Q: The target is a CASTOR ACT domain-containing protein from Kangiella: MDKKPHLKLLDAQFDVHRLLSMTDLEDLQGSWFLSSTDEELSLVCEAINRDLLKDTVQKSELGWRAIKVAGPLDFNLTGIIAGISQVLAEAEIPIFVVSTFDTDYVLVKERKLAEALVVLKKAGYVFV

The starting binder is an antibody Fv: VH: QVQLQESGPGLVKPSETLSLTCTVSGFLVGLYELHWVRQAPGKGLEWLGVIRVFSLTDYNTPFTSRLTISVDTSKNQFSLKLSSVTAADTAVYYCARKGSFGSLHWGQGTLVTVSS VL: EIVLTQSPDFQSVTPKEKVTITCRASQSVGSYLHWYQQKPDQSPKLLIKHASILQSGIPSRFSGSGSGTDFTLTINSLEAEDAATYYCQQSDKLPWTFGQGTKLEIK

Predicted starting complex, target first:
Amino acid sequence: MDKKPHLKLLDAQFDVHRLLSMTDLEDLQGSWFLSSTDEELSLVCEAINRDLLKDTVQKSELGWRAIKVAGPLDFNLTGIIAGISQVLAEAEIPIFVVSTFDTDYVLVKERKLAEALVVLKKAGYVFV
Amino acid sequence: QVQLQESGPGLVKPSETLSLTCTVSGFLVGLYELHWVRQAPGKGLEWLGVIRVFSLTDYNTPFTSRLTISVDTSKNQFSLKLSSVTAADTAVYYCARKGSFGSLHWGQGTLVTVSS
Amino acid sequence: EIVLTQSPDFQSVTPKEKVTITCRASQSVGSYLHWYQQKPDQSPKLLIKHASILQSGIPSRFSGSGSGTDFTLTINSLEAEDAATYYCQQSDKLPWTFGQGTKLEIK
């Protein structure tokens, strides 16, 4: 019946940061995602945090919009991100992907958002 | 509760190396940053430098050749070494954790006197 | 390097009066300006962060204002315990720098 999940465009703009410390995490506002590895601290967070993070970031990629896959995803599902990524790759739109326990988020640069929405809708994705 | 405690010898001879340790409780030093600041007797505050994740450091320009800030994650400690000291290096030395927006939360400080 | 100049260097004030201390930066620091109180033989204590945000646990008689190059610390209805030296600090650009300090005494 419905072969594709519904998508939701989040209102907030997001940034991707390479952090120099975890100092400011307790003061972050809005949604954020942290990856901590032996080589980096990587933070994806809402752009409202730019002033807070100014002295803590080493490098940043600013100005992303987040397309959320609606509803929780079963871990046994396959091809959800592959389908979305394929459409965007064919349109030559770079993406940044974040997966959580319940779902996936696909980030595109703000300047590419209008094009991304067009190609995803043409591919049959419904935005809620 | 975060606590910072500076320790080291109170007296250092001219031309020798000043060595201090900042012992930290309340956070893991490997994932945070620490600043060092000093205050000569009766004088203002002088920022010395910072150590951040992966031992990335930045030093105030006058100290780039003499200052080393390091971290020991196994002891949850930061360290400061200042080589070739003179009487001008006599000061209270503070370690400080970074707060929001680059504000500072200070340890108790330790006086180091450089004298023969 | 960003130079911070405080005014006045020294002020003797009567309890319950309003006190104003200024900090001027040699170039814009946005709102990345913080205020500290230091009593004799103590470490500095954060009062105000990011120009105007009152630090948790600090009495509401303290307030901060300004942005760019001109900043003000205000103490409304001064108390005897407020006798101390006050410093501003910028965190906009390394090296971080401090004002020269303002000493307040109670008459």

Where do they meet?

A: The site is mostly loop and helix, and is rich in acidic residues. Heavy CDR-H1 and CDR-H2 lie along target Leu20 to Thr23, with heavy Phe54 against target Asp38 to Glu40. CDR-H3 reaches target Asp24 and Asp27, and shares the stretch from target Asp51 to Asp55 with the light chain. Numbering is sequential along each chain, not by an antibody scheme. All structures and binding effects here are computed, with none measured.

Q: The first candidate carries heavy p.Arg52Tyr/p.Phe101Tyr. How does it compare with the start?

A: The modelled interface improves, and this becomes the template, the best design so far, on which further mutations are made. Heavy Tyr52 rests against target Leu20 as the arginine does, and heavy Tyr101 keeps the phenylalanine's contacts with target Asp51 and Leu52. An aromatic ring may suit a leucine neighbour better than a charged group, but the contacts are unchanged and neither mutation can be credited alone.

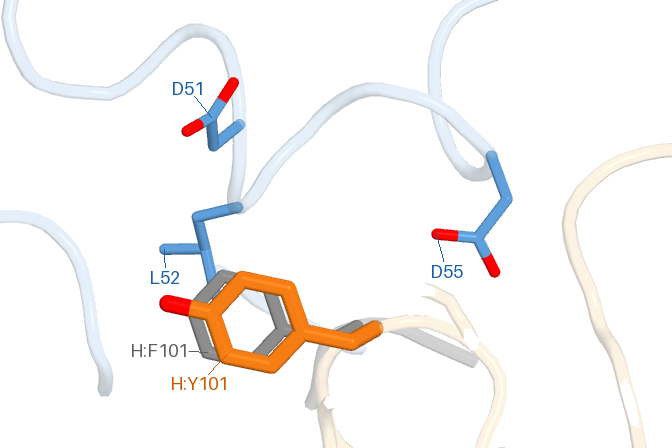
Heavy p.Phe101Tyr beside target Asp51, Leu52 and Asp55, with the old side chain gray, the new one orange and target residues blue. Throughout, dashed lines are the polar contacts of just the one model drawn; some don't hold up in repeat predictions, and the text doesn't count them.

Q: What happens with light p.Tyr32Gln?

A: This candidate is inferior to the template by the score. Light Tyr32 hydrogen-bonds to the backbone of target Asp51 and leans on target Lys54. Glutamine keeps only the lysine contact, and the backbone of light Asp92 loses its hydrogen bond to that lysine. A shorter, flexible side chain probably fills this space less well.

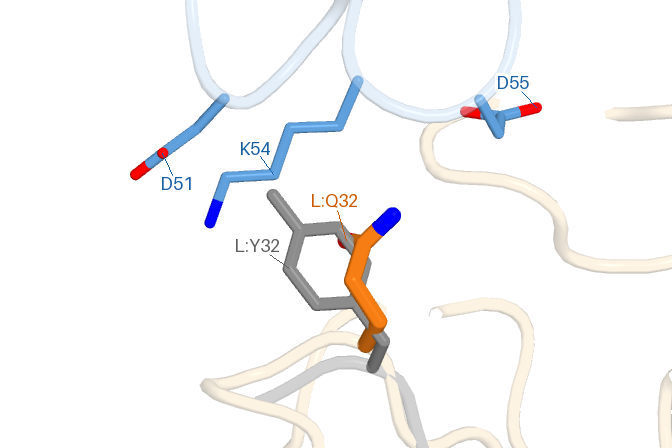
Light p.Tyr32Gln with target Asp51, Lys54 and Asp55.

Q: And heavy p.Leu31Phe?

A: The score is about the same, so the template keeps leucine. Both residues touch target Met22 and form a backbone-to-backbone hydrogen bond with it, a bond that needs no particular side chain. The ring finds no new partner.

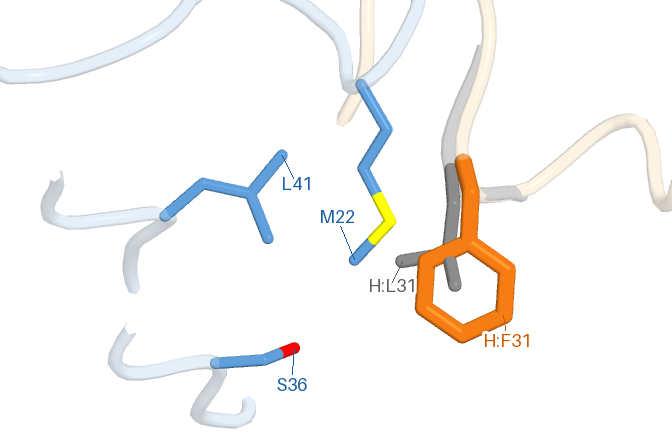
Heavy p.Leu31Phe near target Met22, Ser36 and Leu41.

Q: What does heavy p.Glu33Ala do?

A: It is superior by the score and joins the template. Glutamate touches and hydrogen-bonds to target Ser21, whereas alanine bonds to it through the backbone. Some nearby packing is lost, but heavy Arg97 gains a salt bridge to target Asp24, and heavy Ser100 gains hydrogen bonds to target Thr23 and Asp24. Removing bulk and negative charge may let CDR-H3 settle against this acidic loop.

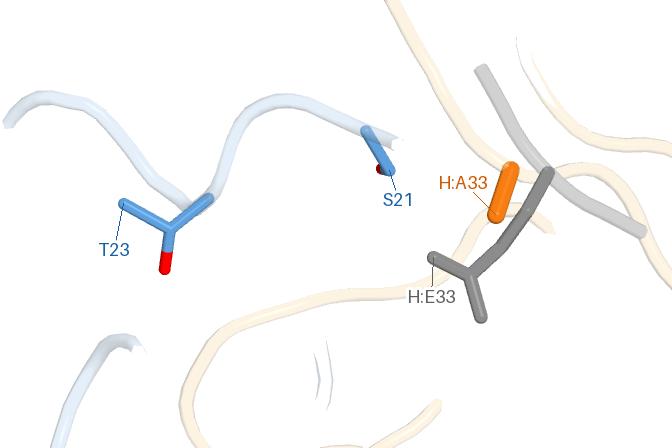
Heavy p.Glu33Ala with target Ser21 and Thr23.

Q: How about its neighbour, heavy p.Tyr32Thr?

A: The modelled interface deteriorates. Tyrosine lies against target Met22, while threonine only grazes target Ser21. Despite some gains elsewhere, the bonds from heavy Ala33 to target Ser21 and from heavy Arg97 to target Asp24 disappear. The large ring may help position the surrounding loops.

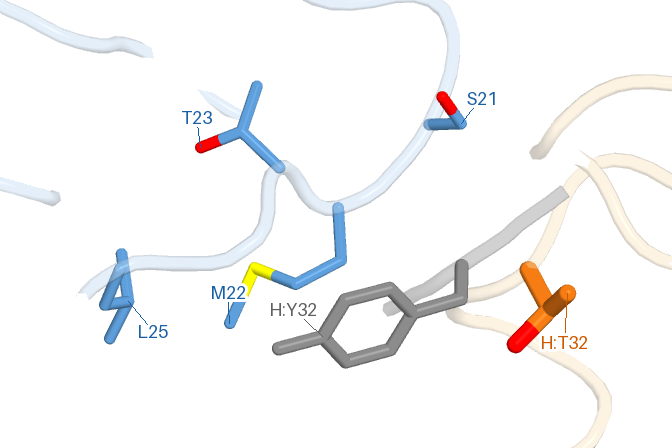
Heavy p.Tyr32Thr with target Ser21, Met22, Thr23 and Leu25.

Q: In CDR-H2, what comes of heavy p.Val53Trp?

A: By the score, it is inferior. The backbone hydrogen bond with target Leu20 survives, but the side chain leaves that leucine for target Thr37, Glu40 and Leu41, and heavy Ala33 loses its bond to target Ser21. Tryptophan reaches farther, yet compact valine seems the better fit.

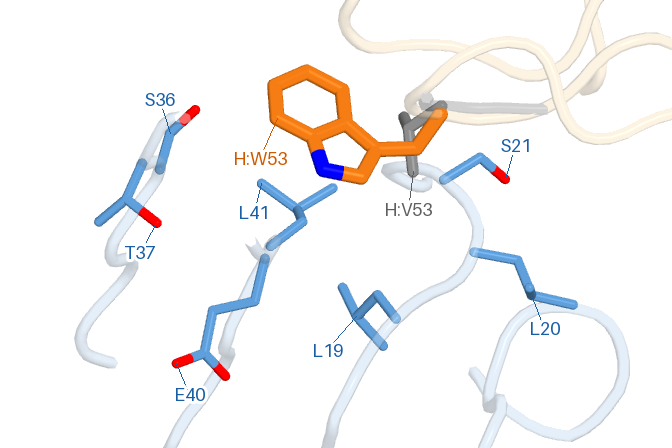
Heavy p.Val53Trp among target residues including Leu20, Thr37, Glu40 and Leu41.

Q: How does heavy p.Tyr101His fare?

A: It makes the modelled interface deteriorate. Tyrosine spans target Asp51 and Leu52, but the smaller, more polar histidine meets only the leucine. Heavy His105 also lets go of target Asp24. New light-chain hydrogen bonds to target Asp51 and Lys54 apparently do not compensate.

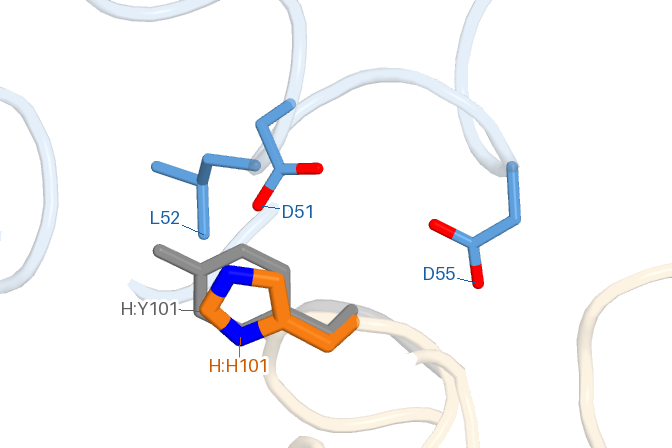
Heavy p.Tyr101His beside target Asp51, Leu52 and Asp55.

Q: What is the result of heavy p.Ser100Arg?

A: The candidate is inferior by the score. Heavy Ser100 sits within a hydrogen-bond network involving target Thr23, Asp24 and Asp27. Arginine trades this for packing and a salt bridge with target Asp27 alone. Its charge complements the surface, but a small hydroxyl close to the loop appears to be worth more.

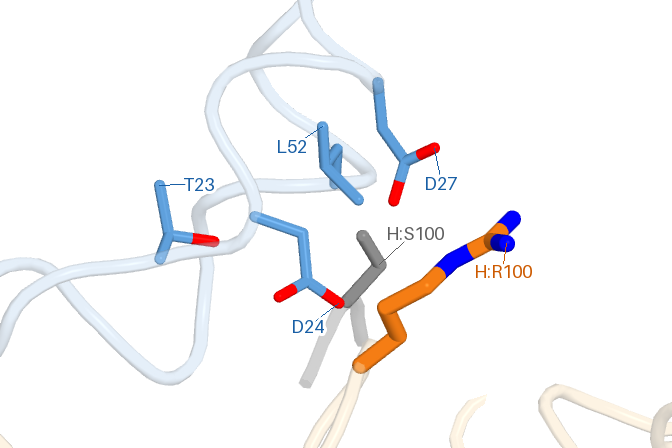
Heavy p.Ser100Arg with target Thr23, Asp24, Asp27 and Leu52.

Q: And heavy p.Gly102Ala?

A: The modelled interface holds about level, and glycine stays. Its backbone hydrogen bond to target Asp55 gives way to an alanine contact with target Lys54, while heavy Tyr52 picks up a bond to target Asp55. These changes may roughly cancel.

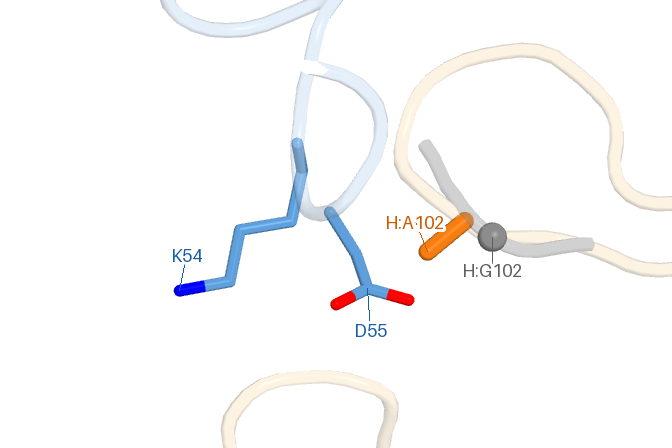
Heavy p.Gly102Ala next to target Lys54 and Asp55.

Q: What about heavy p.Gly102Arg at the same position?

A: Here the modelled interface deteriorates sharply. Glycine bonds to target Asp55, but the arginine cannot be placed reliably, so contacts offer no firm explanation. Since alanine is tolerated, one possibility is that there is room for a methyl group but not for a long side chain.

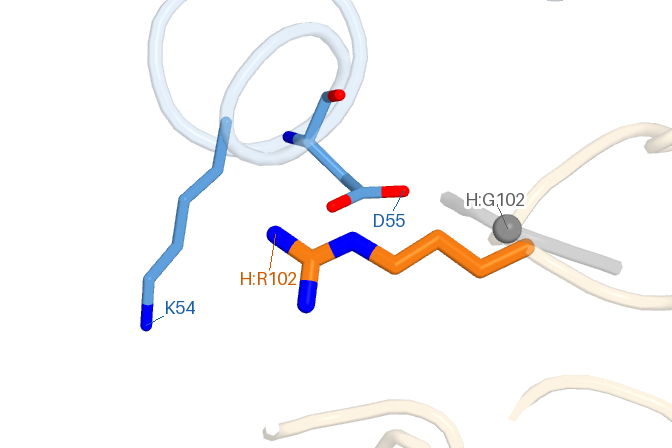
Heavy p.Gly102Arg with target Lys54 and Asp55.

Q: Back on the light chain, how does p.Tyr32Glu compare?

A: It is far inferior by the score. The tyrosine's bond to the target Asp51 backbone and its contact with target Lys54 both vanish, and a carboxylate now sits near target Asp55. Repulsion between like charges plausibly explains why this costs more than the similarly sized but neutral glutamine.

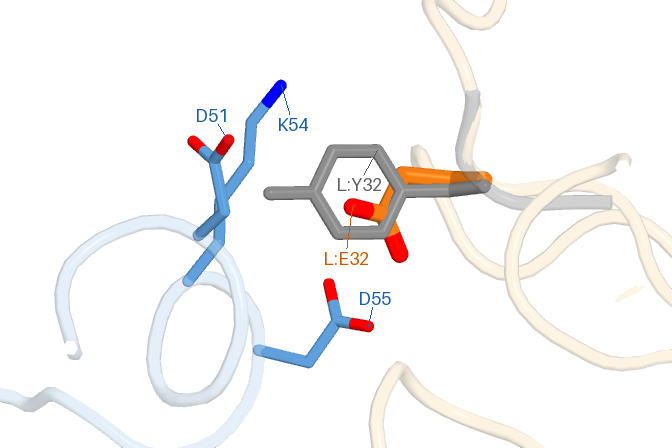
Light p.Tyr32Glu near target Asp51, Lys54 and Asp55.

Q: What if a candidate combines heavy p.Leu31Phe/light p.Tyr32Arg?

A: The modelled interface deteriorates with this pair. Heavy Phe31 adds packing against target Met22. Light Arg32 keeps the tyrosine's contacts and adds salt bridges to target Asp51 and Asp55. Across the site, however, heavy Ala33, Arg97 and Ser100 lose bonds to target Ser21, Asp24 and Thr23, respectively. Those losses may outweigh the gains. Heavy p.Leu31Phe is neutral on an earlier template, which points toward the arginine without proving it responsible.

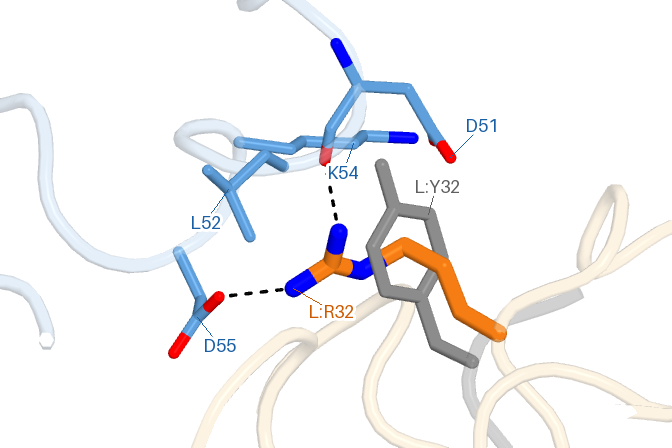
Light p.Tyr32Arg with target Asp51, Leu52, Lys54 and Asp55.

Q: And the pair heavy p.Ser100Lys/p.Tyr101His?

A: By the score, this is inferior by a wide margin. Lysine forms salt bridges with target Glu26 and Asp27 in place of the serine's hydrogen bonds, and histidine again touches target Leu52 but not Asp51. Heavy Arg97 and His105 both lose bonds to target Asp24. Histidine alone costs less, so lysine probably adds to the damage.

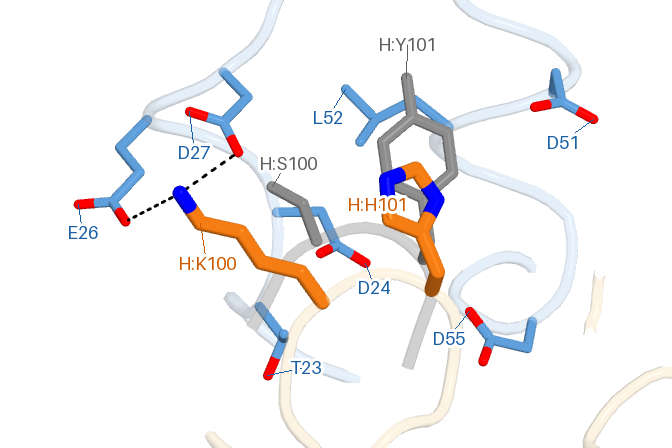
Heavy p.Ser100Lys/p.Tyr101His with target residues including Asp24, Glu26, Asp27, Asp51 and Leu52.

Q: What follows from heavy p.Tyr101Val?

A: The modelled interface deteriorates. Like histidine, valine keeps target Leu52 and misses target Asp51, and heavy Ser100 and His105 lose hydrogen bonds to target Asp24. Being hydrophobic seems insufficient here without the reach of a six-membered ring.

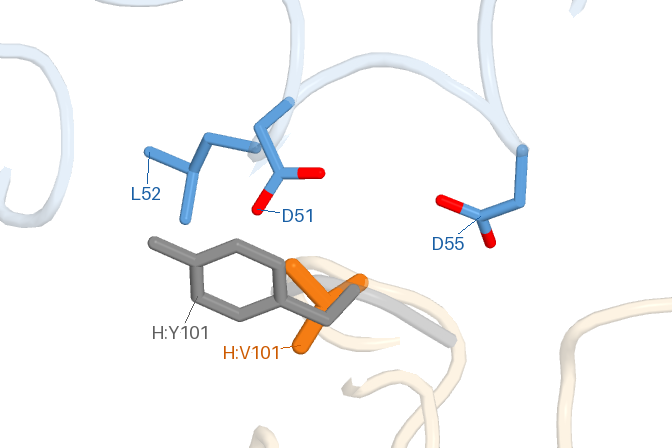
Heavy p.Tyr101Val beside target Asp51, Leu52 and Asp55.

Q: How does heavy p.Ala33Leu/p.Ser55Gly turn out?

A: It comes out inferior by the score. Leucine keeps the backbone bond to target Ser21 and adds packing there, while heavy position 55 has no lasting target contact as either residue. The bonds that heavy Arg97 and Ser100 gain with alanine are lost again. That suggests bulk at heavy position 33 is the problem, though this pair cannot separate the two mutations.

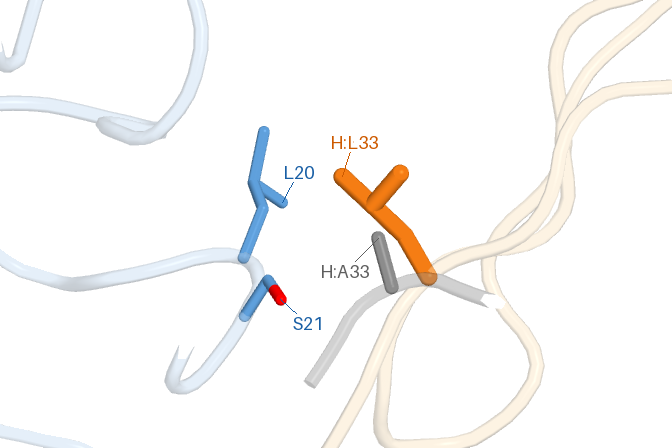
Heavy p.Ala33Leu with target Leu20 and Ser21.

Q: In CDR-L3, what does light p.Trp96Ile do?

A: The modelled interface improves, and isoleucine enters the template. Tryptophan only brushes target Asp55, and isoleucine makes no consistent target contact. Heavy Tyr32 gains contact with target Thr23, while light Asp92 loses its salt bridge to target Lys54. These contacts do not clearly explain the gain, which may be indirect.

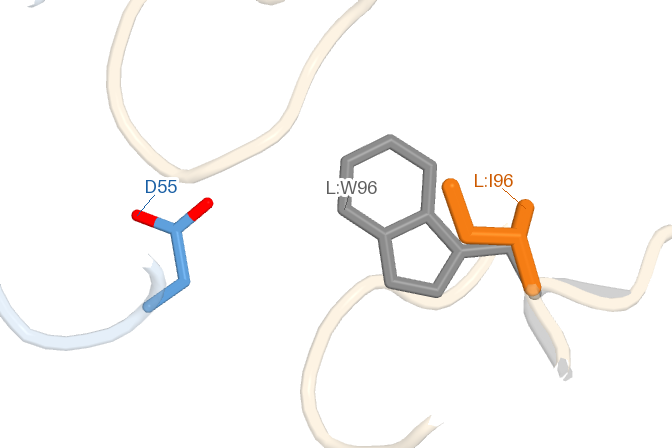
Light p.Trp96Ile with target Asp55.

Q: And heavy p.Ser55Gly by itself?

A: The score is essentially unchanged, and the template keeps serine. Neither residue engages the target steadily. Although the template now differs, this supports leucine as the harmful half of heavy p.Ala33Leu/p.Ser55Gly.

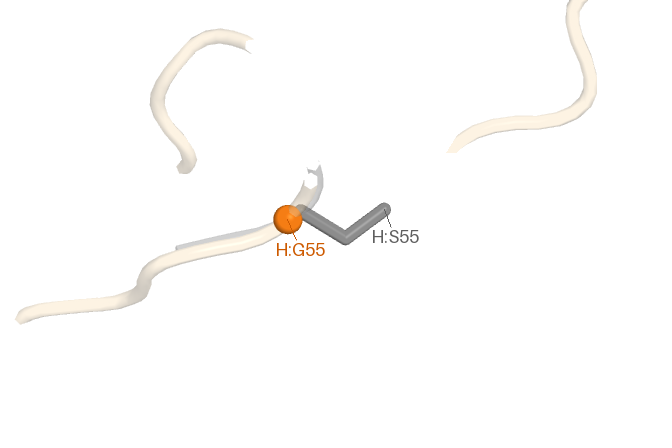
Heavy p.Ser55Gly, with no target residue near enough to draw.

Q: Which design is best overall?

A: The one carrying heavy p.Glu33Ala/p.Arg52Tyr/p.Phe101Tyr and light p.Trp96Ile. It is far superior to the start by the score, and its interface is predicted with confidence. Its sequence is: VH: QVQLQESGPGLVKPSETLSLTCTVSGFLVGLYALHWVRQAPGKGLEWLGVIYVFSLTDYNTPFTSRLTISVDTSKNQFSLKLSSVTAADTAVYYCARKGSYGSLHWGQGTLVTVSS VL: EIVLTQSPDFQSVTPKEKVTITCRASQSVGSYLHWYQQKPDQSPKLLIKHASILQSGIPSRFSGSGSGTDFTLTINSLEAEDAATYYCQQSDKLPITFGQGTKLEIK

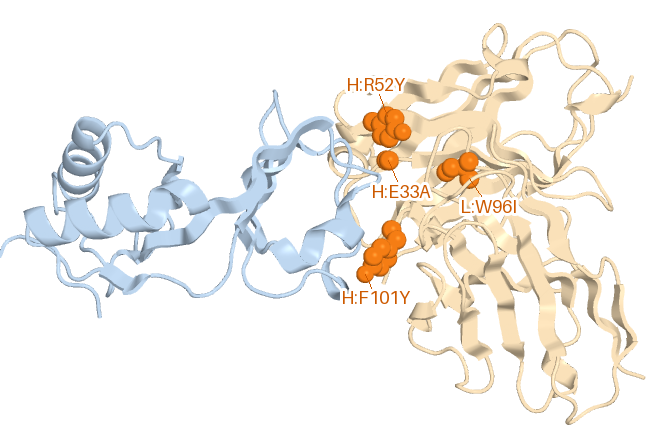
The whole final complex, with the target pale blue, the binder pale orange and side chains that differ from the start as orange spheres.

Q: What does this target want from a binder?

A: The predictions favor a close fit along target Leu20 to Asp27. Heavy Leu31, Ala33 and Val53 supply backbone hydrogen bonds, with a small side chain preferred at heavy 33 and a compact one at heavy 53. Heavy Ser100 offers a small hydroxyl to target Thr23, Asp24 and Asp27, and heavy His105 also bonds to target Asp24.

Aromatic rings carry much of the modelled packing: heavy Tyr32 on target Met22 and Thr23, heavy Tyr101 across target Asp51 and Leu52, and light Tyr32 on target Lys54. Heavy Tyr52 and Phe54 also make contact, though neither is varied alone. Heavy Arg97, heavy Lys98 and light Lys49 pair with target Asp24, Asp55 and Asp27, respectively. Isoleucine is favored over tryptophan at light 96, while heavy 31 tolerates phenylalanine, heavy 55 glycine and heavy 102 alanine.

The predictions disfavor smaller replacements for the tyrosines at heavy 32, heavy 101 and light 32, a negative charge beside target Asp55, and long basic side chains at heavy 100 or 102. Acidic as this site is, they favor preserving its close hydrogen bonds over adding salt bridges at their expense.